# Mutating a nanobody against a MoaD/ThiS family protein

The target was a MoaD/ThiS family protein from Nitrososphaerota.

Target sequence: MITLKLLGSIKKYCGKESIIVHEKEIMISSIFSILYQNMSNSKHIDTENLLILINGVDLSISGNGKKIKSGDIVTIANLVHGG

Starting nanobody, numbered sequentially rather than by an antibody scheme: QVQLVESGGGLVQAGGSLRLSCAASGRNIGSYTVGWFRQAQGKEREFVATIRFYGVGAYYTNSVKGRFTISRDDATNTVYLQMNSLKPEDTAIYYCAANSRLSKSPQINPADYDYWGQGTQVTVSS

Predicted starting complex, target first:
């Protein structure tokens, strides 16, 4: 299972601290559709302002084709909104 | 910042097909909603199709449903518009556009998009 840990405003917008993904592996791009499916209709997330960590390591958004595997912990937070 | 470059436009007979490409650079296109818009001479820019993030889906304006297909290829960082059964009324400059907003609101207005390509001309002759 893959665990998405949601922090700060991301937790608030999705109404939960974590999302469990029951897959052996997913693309990094699948994170955005998972967030979309779990967020409230009245909010938006700016993907240019996200910090994404895989097992505590900052991931560049230019990591095309990279996969997240079962047992990984993905941490998702908003970088900045004004200070 | 994402940069978008359209290609694949040209002159084609009615009933023909073209595939437009929107090549992205600077950022992974998978973190953006991408749309195709078109502008015929003397008209305002109008929505054609949009593709959201992986697994969310695509939307089309009614006049192109069943004829046009939007798709994306993460490996080449490119979004495509396959245009089949082309008609003279499809003649326009076609623009690729992107925005970084994850939102459940419809994103069919040009004002919803922050990044734009230069456009590619599609001309469909009778």
């Amino acid at each position: 299972m893959i665990t998405l840990k949601l922090l700060g405003s991301i937790k608030k917008y999705c109404g939960k601290e974590s999302i469990i993904v029951h897959e052996k592996e997913i693309m990094i791009s699948s994170i955005f559709s998972i967030l979309y499916q779990n967020m409230s209709n009245s909010k938006h997330i700016d993907t240019e302002n996200l910090l994404i960590l895989i097992n505590g390591v900052d991931l560049s958004i230019s990591g095309n084709g990279k996969k997240i595997k079962s047992g990984d912990i993905v941490t998702i937070a908003n970088l900045v909104h004004g200070g | 910042q994402v940069q978008l470059v359209e290609s694949g436009g040209g002159l084609v007979q009615a009933g023909g097909s073209l595939r437009l490409s929107c090549a992205a650079s600077g950022r992974n296109i998978g973190s953006y909603t991408v749309g195709w818009f078109r502008q015929a001479q003397g008209k305002e820019r109008e929505f054609v199709a949009t593709i959201r993030f992986y697994g969310v889906g695509a939307y089309y304006t009614n006049s192109v449903k069943g004829r046009f297909t939007i798709s994306r290829d993460d490996a080449t960082n490119t979004v495509y518009l396959q245009m089949n059964s082309l008609k003279p009324e499809d003649t326009a400059i076609y623009y690729c556009a992107a925005n970084s907003r994850l939102s459940k609101s419809p994103q069919i207005n040009p004002a919803d998009y922050d990044y734009w390509g230069q456009g590619t001309q599609v001309t469909v002759s009778s």

All structures and binding effects described here were computed, not measured in a laboratory.

## R27Y and Y115H

The candidate carrying R27Y and Y115H seemed, in prediction, to bind less strongly than the baseline, the best design so far. The binder's Arg27, in CDR1, had grazed the target's Thr47 and Glu48, while Tyr115, in CDR3, had hydrogen-bonded to Glu48 and packed against it. No reliable pose emerged, so the new contacts were unknown.

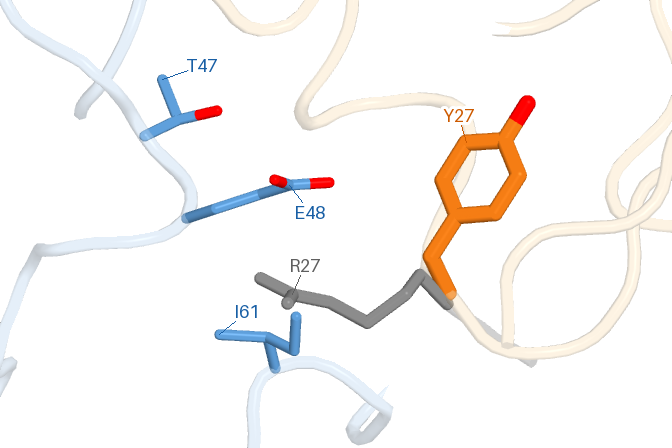
R27Y laid onto the baseline's pose near target Thr47 and Glu48, with the old side chain gray, the new one orange and target residues blue. In every panel, a dashed line is a polar contact in that particular model; the text counts only contacts that most of the models share.

## N28S and S100N

When it came to N28S and S100N, predicted binding got worse. The binder's Asn28 had hydrogen-bonded to target Asn64. Its Ser100, in CDR3, had hydrogen-bonded to target Asp46, made backbone hydrogen bonds with Thr47 and packed against Glu48. Both replacements could still form hydrogen bonds, but at a different reach. The candidate could not be placed confidently, leaving the cause open.

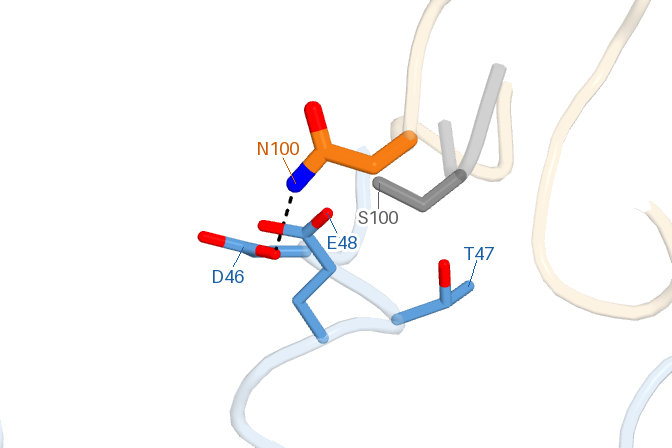
S100N beside target Asp46, Thr47 and Glu48.

## S103P and Y115W

The computed effect of S103P and Y115W on binding was strongly negative. The binder's Ser103 had only brushed target Tyr36, Lys43 and His44. Proline may have constrained CDR3, while tryptophan replaced the hydroxyl-bearing ring beside target Glu48 with a larger one. No dependable pose was available to test either explanation.

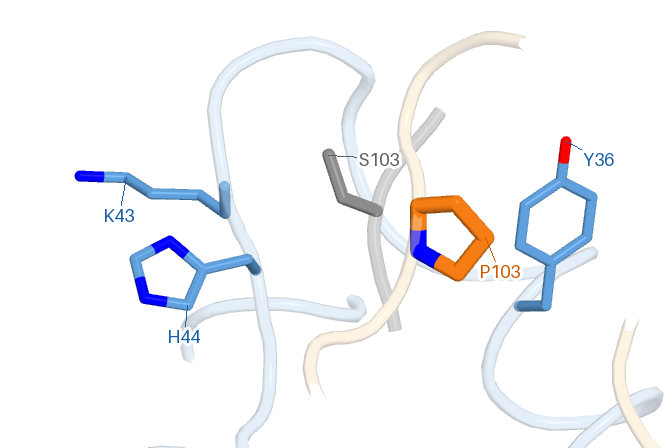
S103P laid onto the baseline's pose near target Tyr36, Lys43 and His44.

## R27L and S100T

With R27L and S100T, the modelled interaction was severely undermined. Leucine removed a positive charge near target Glu48, and threonine kept a hydroxyl but added a methyl group near target Asp46. The pose was uncertain, and neither mutation could be singled out.

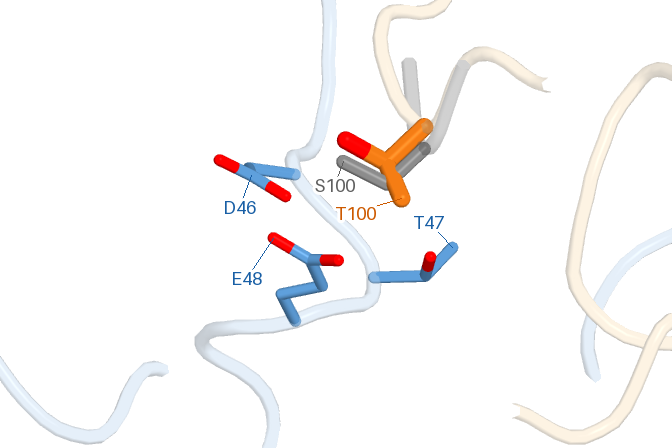
S100T laid onto the baseline's pose near target Asp46, Thr47 and Glu48.

## Y54D

Against the baseline, Y54D likely tied on predicted binding and was not kept. The binder's Tyr54, in CDR2, had lightly touched target Ser29, Ser30 and Ser33; aspartate grazed only Ser33. The binder's Leu102 also lost its packing on target Leu35. The ring apparently contributed little in this baseline.

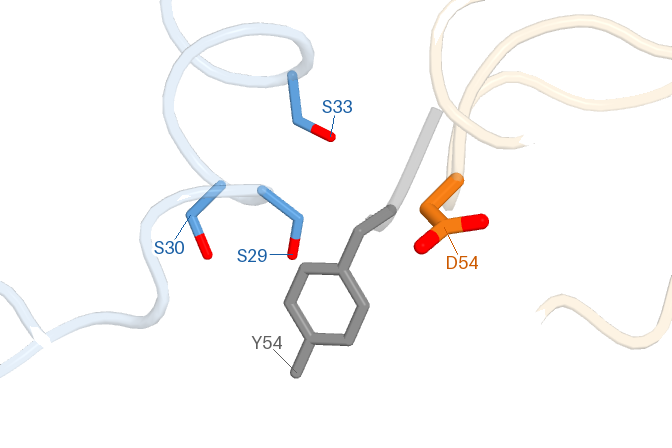
Y54D near target Ser29, Ser30 and Ser33.

## S103D

The S103D candidate appeared to bind more strongly in the model and became the baseline. Where the binder's serine had made only glancing contacts, aspartate packed against target His44. A carboxylate plausibly suited this loop, with its histidine and neighbouring Lys43, although no salt bridge appeared.

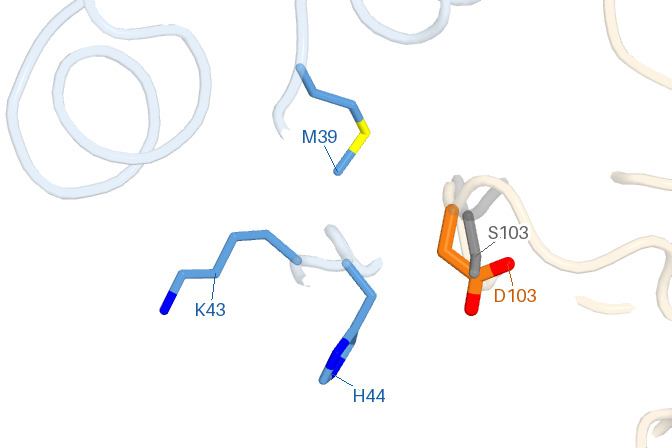
S103D near target Met39, Lys43 and His44.

## S105E

As for S105E, predicted binding got worse. Neither serine nor glutamate at this CDR3 position held a steady contact with the target, and the binder's Lys104 actually gained packing on target Met39. The contacts did not explain the decline.

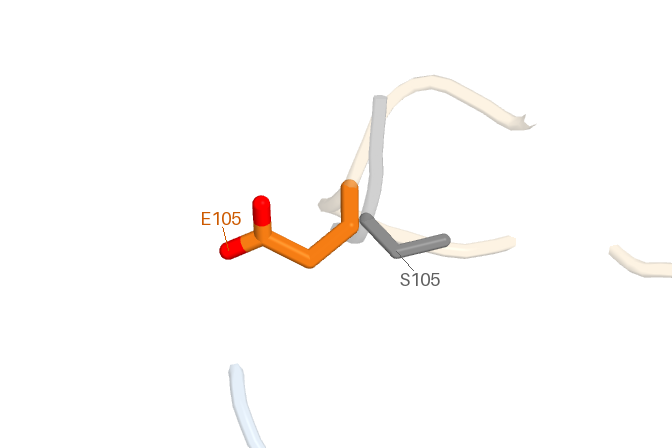
S105E, with no target residue close enough to be drawn.

## F53Y and K104D

The expected effect of F53Y and K104D on binding was negative. The binder's Phe53 had packed against target Phe32, Ser33, Tyr36 and Thr47; tyrosine retained only Phe32 and Ser33. The binder's Lys104 had hydrogen-bonded to the backbone of target Tyr36 and packed against Tyr36 and Asn41. Aspartate, shorter and unable to donate that bond, kept only the Tyr36 packing.

Elsewhere, the binder's Leu102 lost its packing on target Phe32 and Tyr36, and its Asn28 no longer packed on Asn64. Either mutation could have loosened the fit.

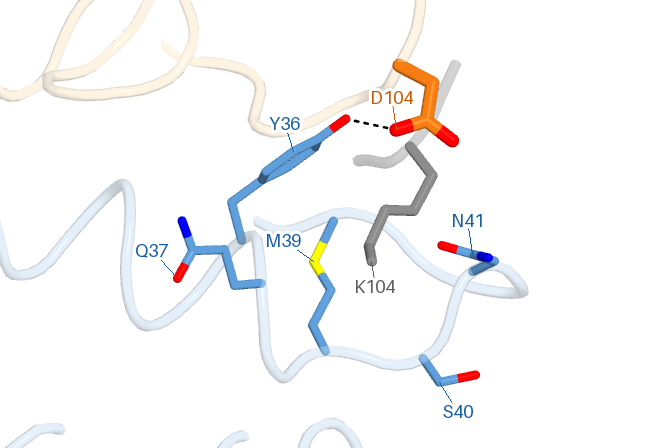
K104D near target Tyr36, Met39 and Asn41.

## S100W and R101M

Owing to S100W and R101M, the predicted interaction was badly weakened. Tryptophan put a large ring where the binder's serine had bonded to target Asp46. Methionine removed the charge of binder Arg101, which had skimmed target His44 and Ile45. Crowding was plausible, but no trustworthy pose confirmed it.

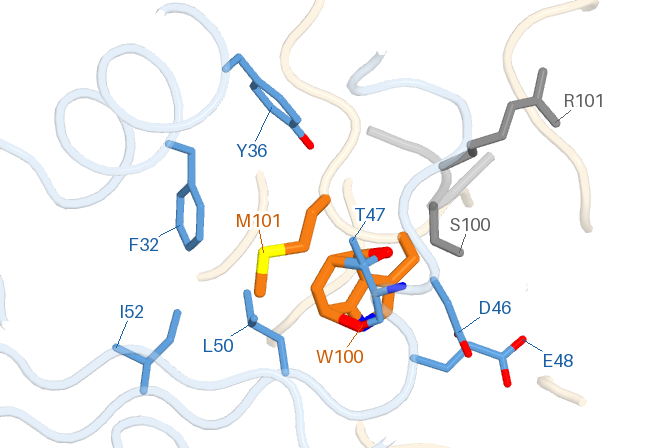
S100W and R101M with nearby target residues, including Asp46, Thr47 and Glu48.

## R52Y and D103S

Against the baseline, R52Y with D103S lost heavily on predicted binding. The binder's Arg52, in CDR2, had only grazed target Tyr36, while Asp103 had packed against His44. No convincing pose resulted. Restoring serine undid the earlier gain, but the size of the drop suggested that Tyr52 also carried a cost.

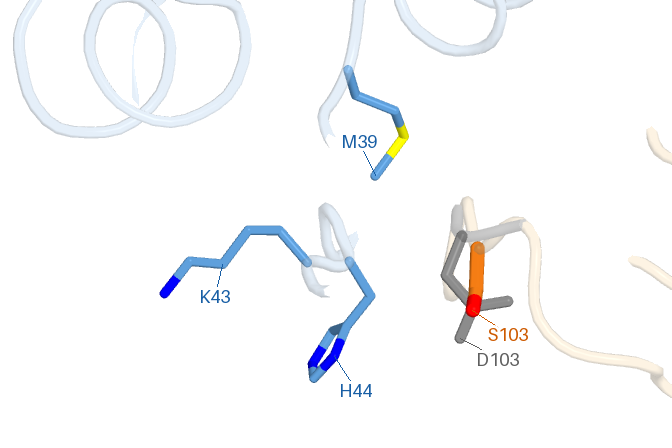
D103S near target Met39, Lys43 and His44.

## S100Y

The S100Y candidate seemed to bind less strongly than the baseline in the prediction. The binder's tyrosine preserved the backbone hydrogen bonds with target Thr47 and the packing on Glu48, but packed against Asp46 instead of hydrogen-bonding to it. This lone mutation suggested that a hydroxyl helped only when held close to the backbone, as in serine.

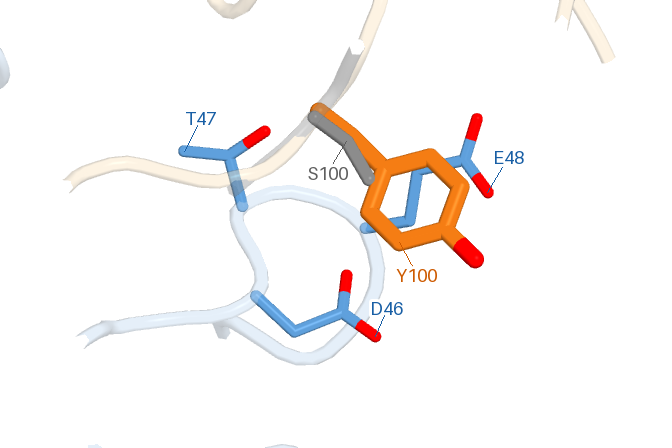
S100Y beside target Asp46, Thr47 and Glu48.

## D103G

Turning to D103G, computed binding got worse. Glycine gave up the packing on target His44 and merely brushed Tyr36 and Met39. The binder's neighbouring Leu102 also lost its packing on target Phe32, Leu35 and Tyr36. Aspartate may therefore have helped to hold CDR3 in place, which flexible glycine did less well.

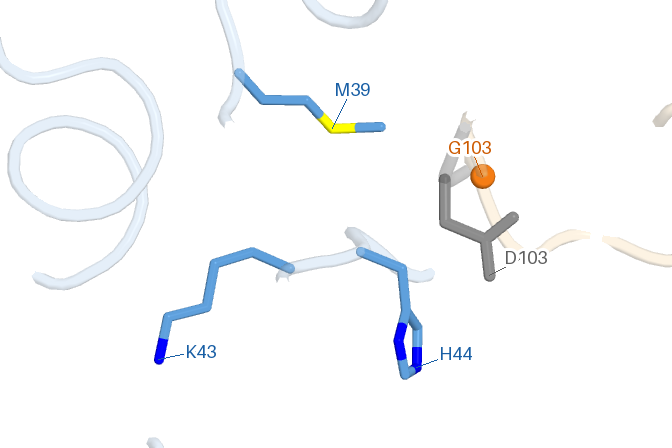
D103G near target Met39, Lys43 and His44.

## R27D and S31Y

The modelled effect of R27D and S31Y on binding was sharply negative. In this baseline, the binder's Arg27 packed against target Glu48, while Ser31 packed against Phe32 and made a backbone hydrogen bond to Thr47. Aspartate could have repelled Glu48 and tyrosine could have crowded Phe32, but the pose was too uncertain to tell.

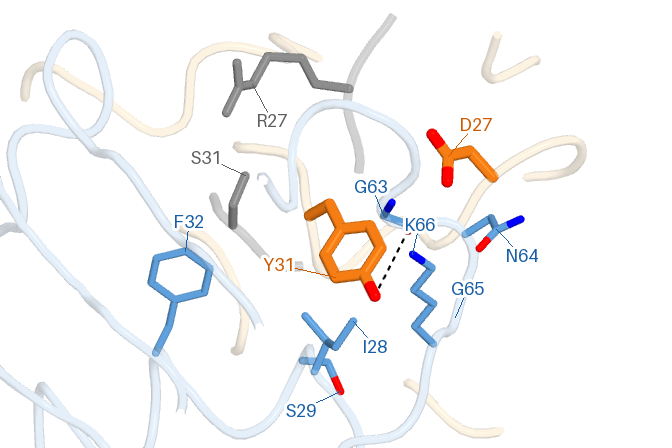
S31Y and R27D with nearby target residues, including Ser29, Phe32 and Asn64.

## R52P and L102I

Through R52P and L102I, the predicted interaction was greatly reinforced, and both mutations entered the baseline. The binder's Pro52 made no steady target contact, whereas arginine had grazed Tyr36. Like leucine, Ile102 packed against target Phe32, Leu35, Tyr36, Met39, Ile45 and Thr47 and shared a backbone hydrogen bond with Ile45.

The other changes lay elsewhere. The binder's Tyr54 traded a backbone hydrogen bond to target Ser33 for packing on Phe32 and Tyr36, and its Arg101 gained packing on Asp46. Its Arg27 and Asn28 stopped packing on target Glu48 and Asn64, respectively. Proline may have reshaped CDR2, or isoleucine may have fitted the hydrophobic patch better; neither was tested alone.

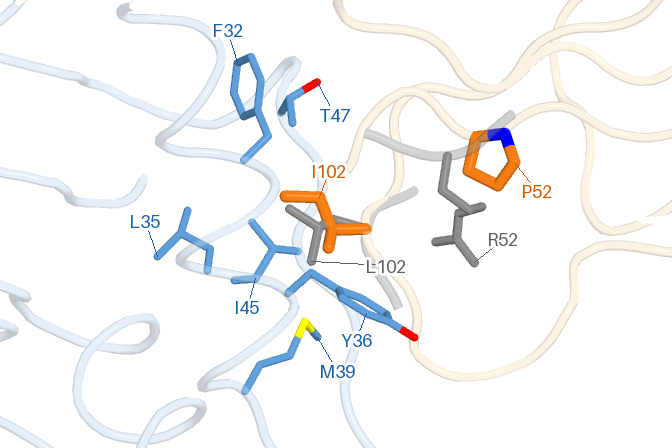
L102I and R52P with target Phe32, Leu35, Tyr36, Met39, Ile45 and Thr47.

## G30V and Y115S

Against the new baseline, G30V with Y115S was about level on predicted binding and was not adopted. The binder's Gly30 had grazed target Asn64, and valine added light touches on Ser29 and Phe32. Ser115 lost the tyrosine's hydrogen bond and packing with target Glu48, and the binder's Tyr32 and Ser100 also stopped packing there. These contacts were apparently dispensable, unless valine compensated for them.

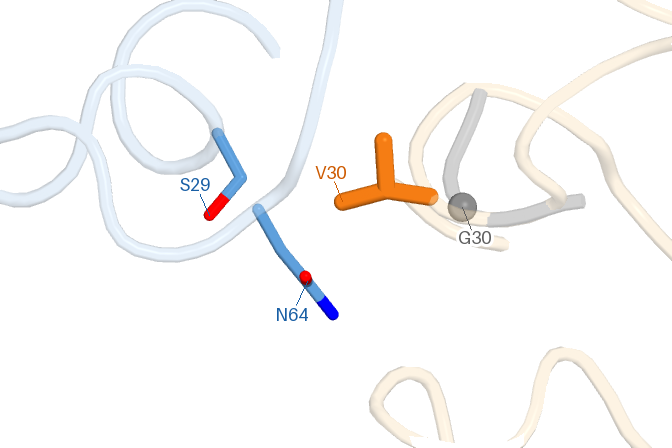
G30V near target Ser29 and Asn64.

## S100R

The S100R candidate appeared to bind less strongly than the baseline in the model. Arginine kept the backbone bonds with target Thr47 and the packing on Glu48, but lost the hydrogen bond to Asp46. The binder's Tyr32 lost its hydrogen bond and packing with Glu48, and Ile102 lost its packing on target Ile45. As with tyrosine, the longer side chain seemed a poor fit, even with a charge complementary to this acidic stretch.

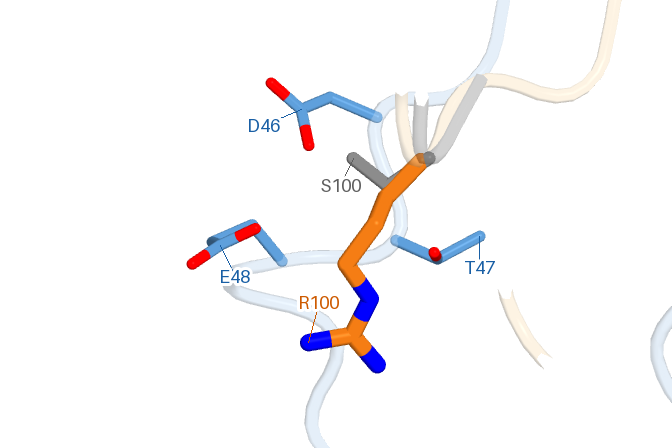
S100R beside target Asp46, Thr47 and Glu48.

## The final design and what the target wants

The best design carried R52P, L102I and S103D. It was predicted to bind far better than the start, with moderate confidence in the modelled interface.

Final sequence: QVQLVESGGGLVQAGGSLRLSCAASGRNIGSYTVGWFRQAQGKEREFVATIPFYGVGAYYTNSVKGRFTISRDDATNTVYLQMNSLKPEDTAIYYCAANSRIDKSPQINPADYDYWGQGTQVTVSS

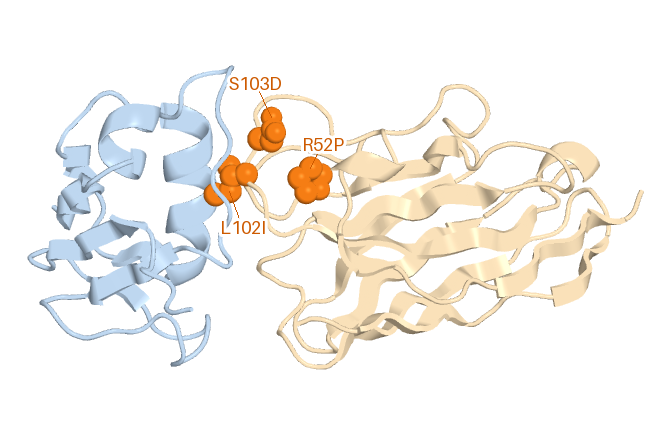
The final complex, with the target pale blue, the binder pale orange and side chains that differ from the start as orange spheres.

The predictions favored a CDR3 that paired its backbone with target Ile45 and Thr47. At binder position 100 they favored a small serine bonding to target Asp46. Position 102 suited a branched hydrophobic side chain against target Phe32, Leu35, Tyr36, Met39 and Ile45, with isoleucine and Pro52 the best combination tried. Position 103 favored aspartate beside target His44, while the long lysine at 104 reached the backbone of target Tyr36.

Around this core, the binder's aromatic Phe53 packed on target Phe32, and Tyr54 on Phe32 and Tyr36. Target Glu48 received a salt bridge from binder Arg27 and hydrogen bonds from binder Tyr32 and Tyr115, although Tyr115 appeared replaceable alongside G30V.

The predictions argued most directly against tyrosine or arginine at binder position 100, glycine at 103 and glutamate at 105. Replacing binder Arg27, Ser31, Phe53 or Lys104 also fared poorly, but only in pairs, so those warnings were less certain.